The target is a PaaX-like C-terminal domain-containing protein from Streptomyces.

Target sequence: MVRYLRFFFEAGVDTPLWPEDMDSEYGYPCDLERLPISPALRAELARLSTWYQSSIDWEYPPNPSPWTGLEQQLFKEQAHTALESLRDELGAEWKVRDESLL

Starting nanobody, numbered sequentially along the chain: QVQLQESGGGLVQAGGSLRLSCVASGRISANAIMVWFRQAPGKERKFVAAIVGGYTRYAESVKGRFTISRDNAKNTVHLQMNSLKPEDTAVYYCHSYTVRGKEEYWGKGTQVTVSS

All structures and binding effects here come from computed models of the complex, and none is measured.

The first step, N31T with V52A, is predicted to be favorable for binding. In the binder's CDR1, Thr31 keeps the packing that Asn31 had against target Glu10 and adds a hydrogen bond to it. In CDR2, the smaller Ala52 still touches target Ala11 and Trp58 but leaves Gly12, which now forms a backbone hydrogen bond with binder Gly54. Less bulk may let the loop settle closer, though either substitution could account for the gain. Both are carried forward, and this design becomes the incumbent, the best so far.

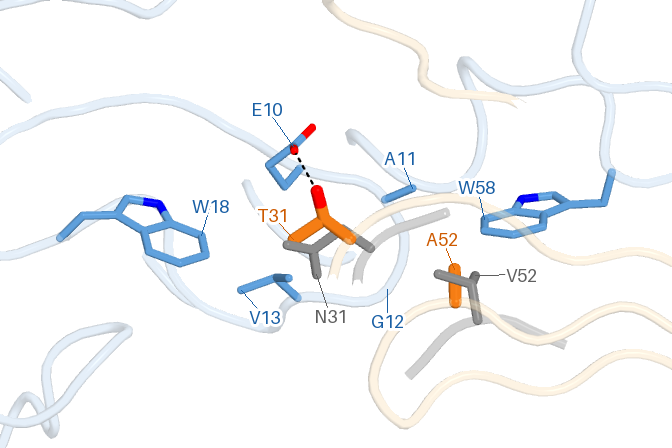
V52A and N31T near target Glu10, Ala11, Gly12 and Trp58, with old side chains in gray, new ones in orange and target residues in blue. Throughout, dashed lines are the polar contacts of just the one model drawn; some don't hold up in repeat predictions, and the text doesn't count them.

The variant with T31S and A50H is modelled as a far worse binder than the incumbent. Ser31 still touches target Glu10 but loses the hydrogen bond. In CDR2, where Ala50 only grazed target Trp58, His50 packs against it and bonds to its backbone. That evidently does not compensate, and binder Arg100 also loses its bond to the backbone of target Glu99.

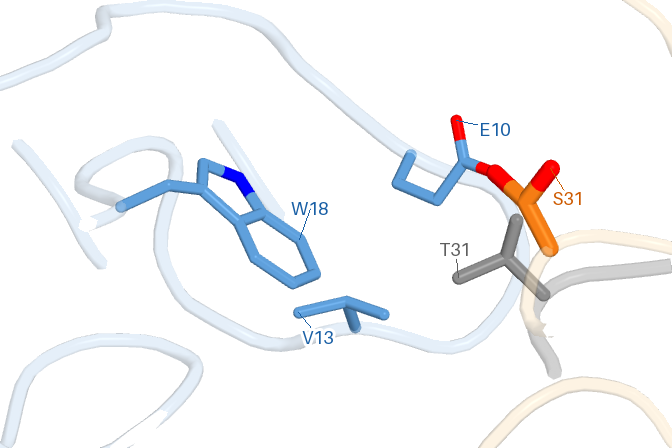
T31S beside target Glu10, Val13 and Trp18.

A quick computed pass on Y55K with E104L suggests serious harm to binding. The variant has no reliable pose, so its contacts cannot be read. It gives up binder Tyr55, which lay against target Gly12, and CDR3's Glu104, which hydrogen-bonded to target Tyr60 and packed on Pro62. Leucine's side chain cannot make that bond.

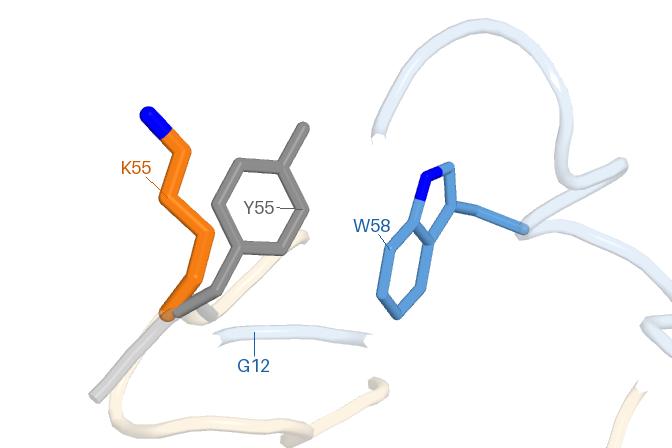
Y55K laid onto the incumbent's pose, near target Gly12 and Trp58.

With G54F and Y55I, the predicted grip on the target tightens. Binder Phe54 keeps the backbone bond to target Gly12 and lays a ring across Gly12, Val13, Asp14 and Gln53, where glycine offered no side chain. Ile55 reaches beyond tyrosine's Gly12 contact to target Gln53 and Trp58. Together they plausibly bury more surface under CDR2, and both join the incumbent.

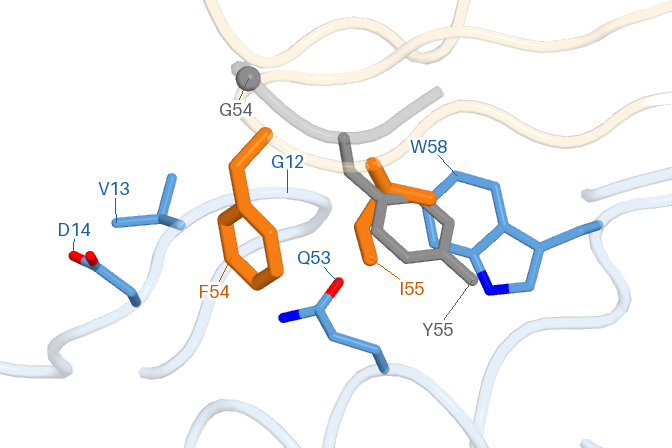
Y55I and G54F among target Gly12, Val13, Asp14, Gln53 and Trp58.

V35F with R100M is predicted to be strongly unfavorable. In CDR1, Phe35 touches only target Pro61, as valine did, so its bulk finds no new partner. In CDR3, Met100 keeps target Phe8 but loses arginine's packing on Glu10 and its bond to the Glu99 backbone, suggesting that a hydrogen-bond donor is useful here. Binder Phe54 and His95 also lose packing.

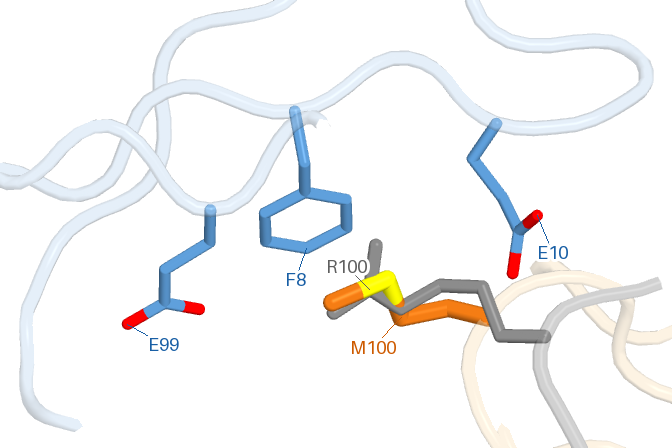
R100M near target Phe8, Glu10 and Glu99.

The I28L and T31Y variant is modelled as a better binder than the incumbent. Binder position 28 has no steady target contact with either side chain. Tyr31 gives up threonine's hydrogen bond but keeps packing on target Glu10 and extends to Val13, Trp18 and Tyr28. A ring suits this largely hydrophobic, aromatic patch and is the likelier source of the gain, although it is not tested alone. Both substitutions are kept.

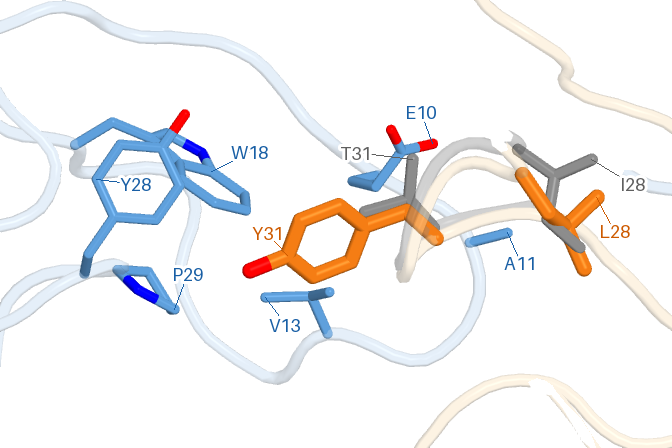
T31Y and I28L, with target Glu10, Val13, Trp18 and Tyr28.

Y31L with I33E seems, in the prediction, to hurt binding badly. No dependable pose emerges. Leucine removes the binder's ring from the Trp18 patch, while glutamate puts a charge where CDR1's Ile33 sat among target Ala11, Ile56, Trp58 and Pro61. Burying a carboxylate among such nonpolar groups is probably costly.

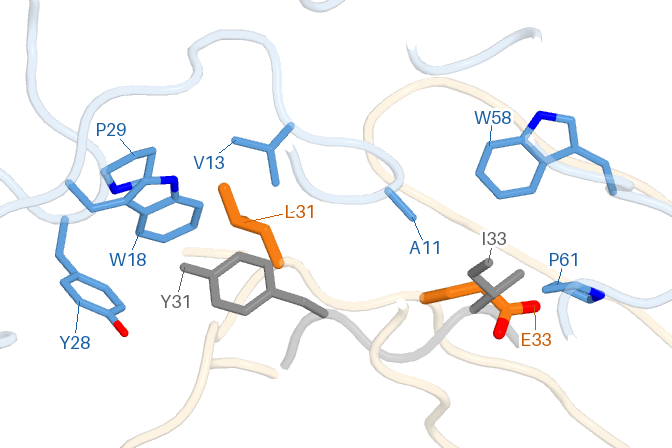
Y31L and I33E near target Val13, Trp18, Tyr28, Trp58 and Pro61.

The modelled grip loosens with A50L and F54I. Binder Leu50 packs more fully on target Trp58 than alanine did, but binder Ile33 loses target Ile56 and binder Ala52 loses target Ala11. Ile54 keeps the backbone bond to Gly12, yet packs only on Asp14. A branched chain appears to cover this stretch less well than a flat ring.

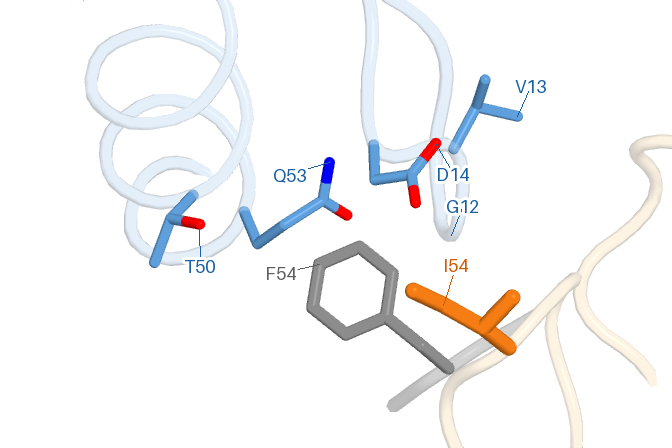
F54I beside target Gly12, Val13, Asp14 and Gln53.

Y97F with E104D is computed to be strongly unfavorable. In CDR3, Phe97 packs on target Pro61 and Pro62 just as tyrosine did. Asp104 keeps glutamate's charge but loses the hydrogen bond to target Tyr60 and only brushes Pro62. It is one carbon shorter, so reach may matter, though a cost from removing the Tyr97 hydroxyl cannot be excluded.

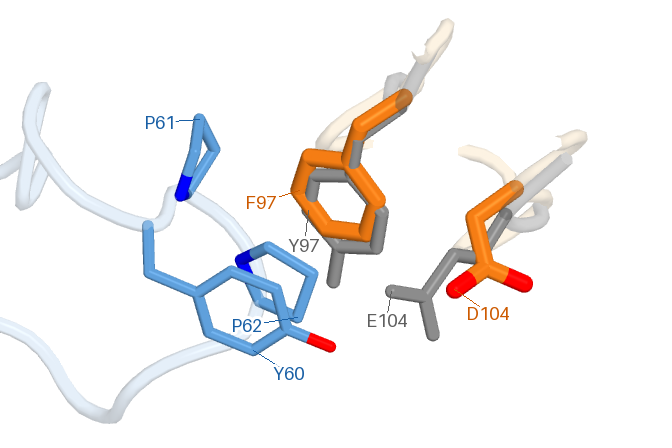
Y97F and E104D beside target Tyr60, Pro61 and Pro62.

The Y31F and H95N variant is predicted to bind about as well as the incumbent. Binder Phe31 retains tyrosine's partners and adds target Pro29, while in CDR3 Asn95 lets go of target Pro62. Either both changes matter little or they offset each other. The ring at 31 looks more important than its hydroxyl, and the incumbent stays.

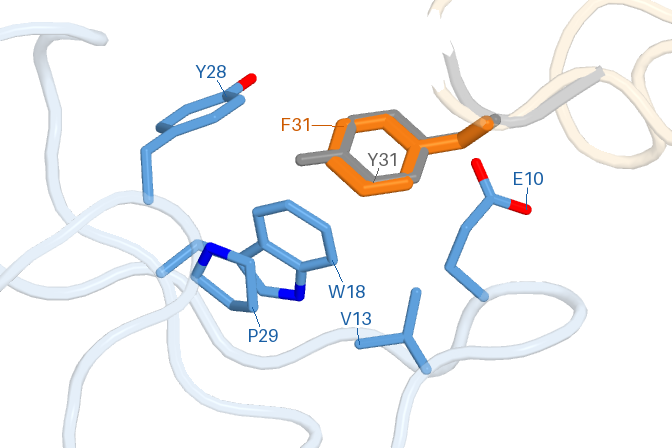
Y31F among target Glu10, Val13, Trp18, Tyr28 and Pro29.

A quick computed pass on V99R with E104V points to weaker binding. In CDR3, Arg99 keeps valine's contact with target Ile56 and adds a hydrogen bond to Tyr52. Val104 still packs on target Pro62 but cannot bond to Tyr60. Binder Arg100 also loses its Glu99 bond and binder Tyr31 slips off target Tyr28, and these losses apparently outweigh the new bond.

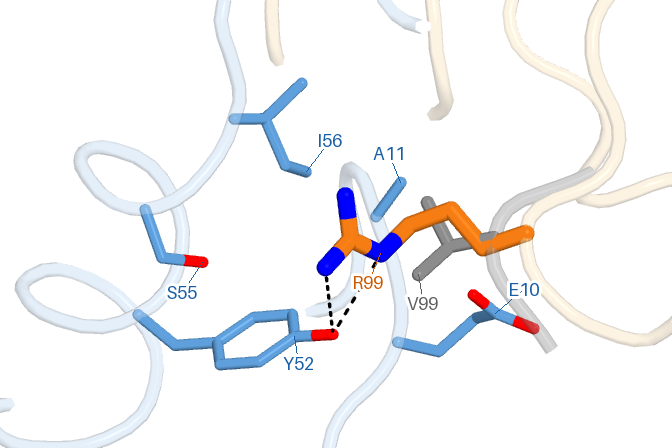
V99R near target Tyr52 and Ile56.

With A52L and H95L, the predicted grip loosens. Binder Leu52 adds target Gly12 to alanine's contacts, while Leu95 only skims Pro61 and Pro62. Binder Arg100 gains a salt bridge to target Glu10, but binder Ile33 loses target Ala11 and Ile56, and Tyr31 loses target Tyr28. Bulk at 52 may push CDR1 out of place.

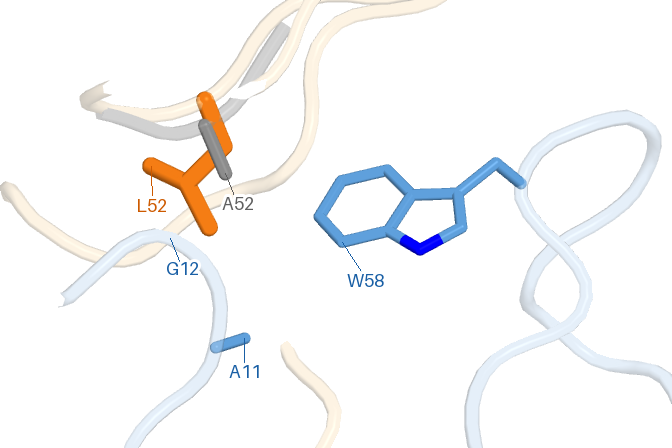
A52L beside target Ala11, Gly12 and Trp58.

I55L with Y97L is predicted to be highly unfavorable. Both leucines keep their predecessors' partners, target Gln53 and Trp58 at binder position 55 and Pro61 and Pro62 at 97, and Leu55 also touches Gly12. The losses lie elsewhere: binder Glu104 no longer bonds to target Tyr60, Val99 leaves target Ile56, and Phe54 leaves target Gln53. Side-chain shape may help position these neighbors.

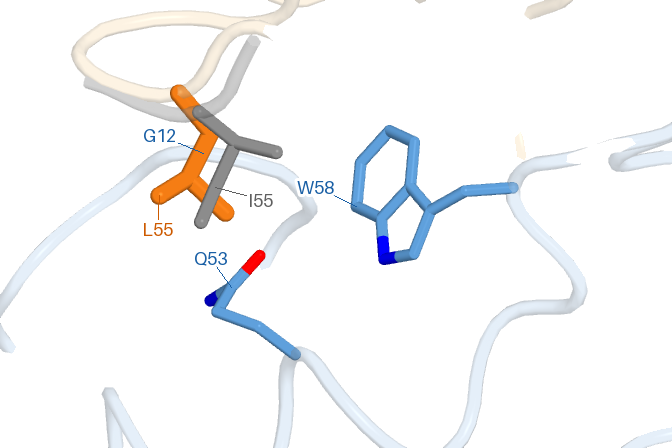
I55L near target Gly12, Gln53 and Trp58.

The F54D and I55Y variant is modelled as a worse binder than the incumbent. Binder Asp54 loses the backbone bond and the ring's broad packing, barely reaching target Gly12, and its charge may be unwelcome near target Asp14. Tyr55 gains a hydrogen bond to target Thr50 and packs on Gly12 and Gln53, but gives up Trp58.

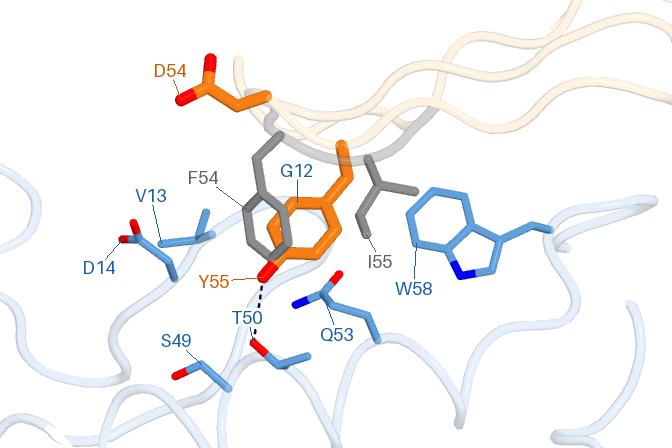
I55Y and F54D near target Gly12, Asp14, Thr50, Gln53 and Trp58.

In the model, A52L with I55F seems very damaging to binding. Both larger binder side chains keep their old partners and add target Gly12. Between them, Phe54 loses its packing and backbone bond with that same glycine, which suggests crowding in CDR2. Binder Tyr31 again leaves target Tyr28.

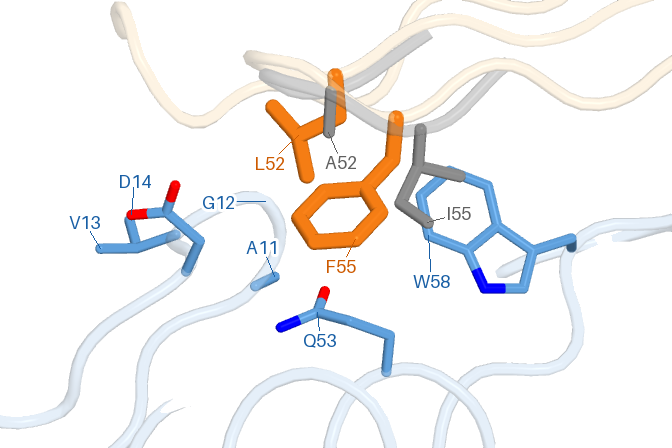
I55F and A52L around target Ala11, Gly12, Gln53 and Trp58.

The predicted grip loosens sharply with I55T and E104Y. The smaller, more polar Thr55 touches only target Gly12, dropping Gln53 and Trp58, and neighboring Phe54 stops packing on target Gly12, Val13 and Asp14. Binder Tyr104 packs on target Pro62 but does not reproduce glutamate's bond to Tyr60. Both CDR2 and CDR3 thus lose support.

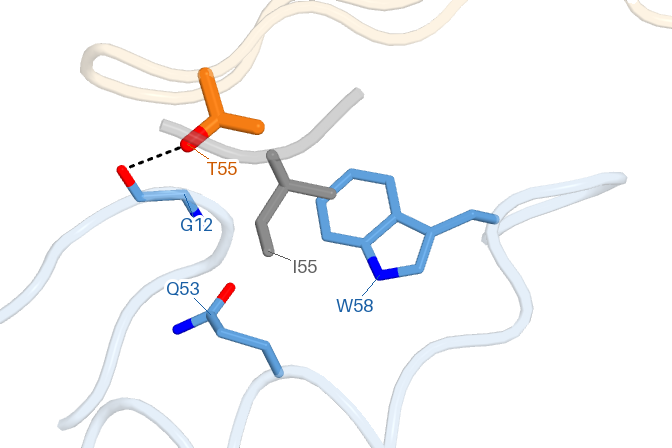
I55T beside target Gly12, Gln53 and Trp58.

Y31F with G53T is computed to be unfavorable. Binder Phe31 keeps tyrosine's contacts. In CDR2, Thr53 packs on target Gly12 and Val13, where glycine only grazed Gly12, but Phe54 loses both, along with target Gln53. Since Phe31 was tolerated in an earlier pairing, threonine displacing the neighboring ring is the likelier cause.

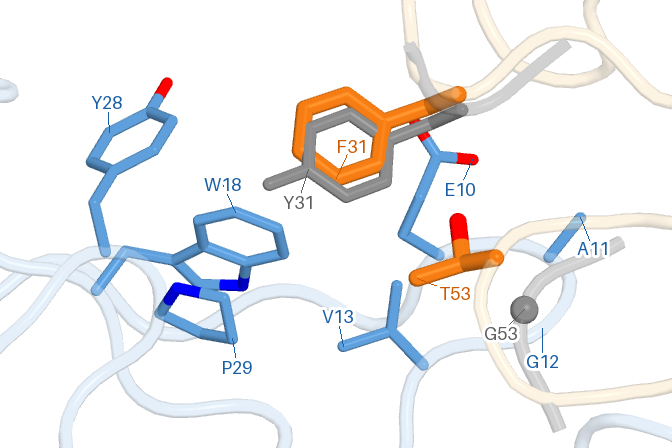
Y31F and G53T near target Gly12, Val13, Trp18 and Tyr28.

The Y31E and R100G variant is predicted to bind far worse than the incumbent. Its placement is too uncertain to assign contacts. Glutamate replaces the binder's ring with a negative charge near target Glu10. Glycine removes the arginine that packed on target Phe8 and bonded to the Glu99 backbone, and easing that arginine's like-charge approach to target Arg6 is evidently not enough to compensate.

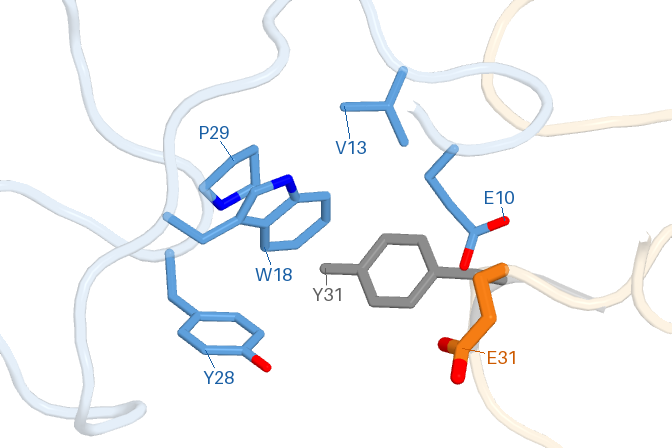
Y31E laid onto the incumbent's pose, near target Glu10, Val13, Trp18 and Tyr28.

A quick computed pass on I33L with A52R indicates severe harm to binding. Again there is no trustworthy pose. Binder Ile33 and Ala52 both sat against target Ala11 and Trp58. A long, charged arginine probably fits poorly there, though leucine's different branching could also contribute.

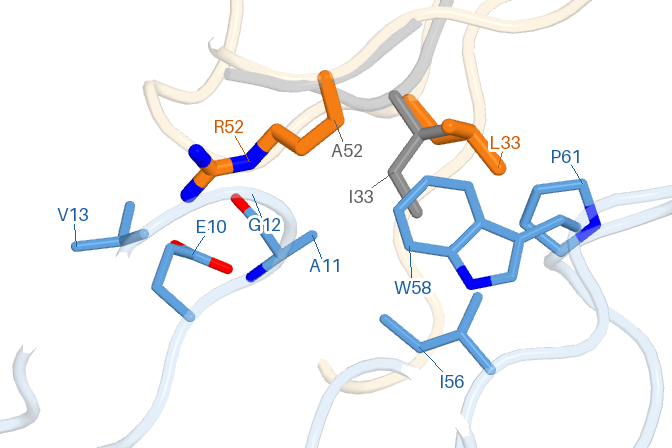
A52R and I33L laid onto the incumbent's pose, near target Ala11, Ile56, Trp58 and Pro61.

The best design overall carries I28L, N31Y, V52A, G54F and Y55I. It has a confidently modelled interface and is predicted to bind far better than the start.

Final sequence: QVQLQESGGGLVQAGGSLRLSCVASGRLSAYAIMVWFRQAPGKERKFVAAIAGFITRYAESVKGRFTISRDNAKNTVHLQMNSLKPEDTAVYYCHSYTVRGKEEYWGKGTQVTVSS

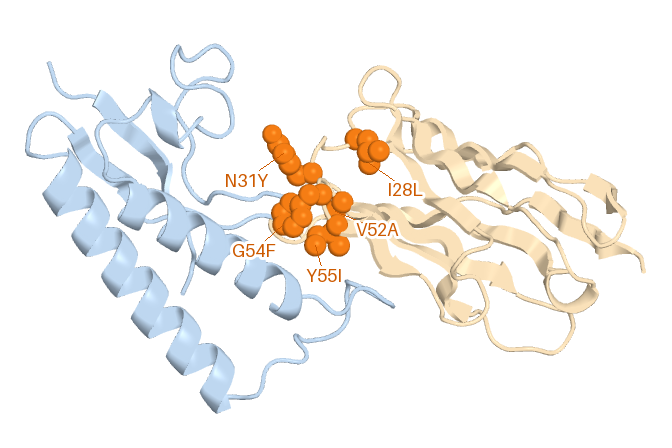
The final complex, with the target in pale blue, the binder in pale orange and side chains that differ from the start as orange spheres.

The predictions favor a binder that covers this target's loops with well-fitted nonpolar side chains, although paired substitutions leave individual contributions uncertain. They favor an aromatic ring at binder position 31, against target Val13, Trp18 and Tyr28, and another at 54, across Gly12 to Asp14, with its backbone bond intact. Around that second ring they prefer small residues at 50, 52 and 53, and isoleucine at 55. Binder Ile33 fills the nonpolar site by target Trp58, while Val35, Tyr97 and the unvaried framework Phe37 and Phe47 cover target Glu59 to Pro62. The favored polar anchors are binder Glu104, reaching target Tyr60, and Arg100, reaching the Glu99 backbone. The models argue against new charges at 31, 33, 52, 54 or 55, against replacing Glu104, and against bulk that gains a local contact while dislodging a neighbor.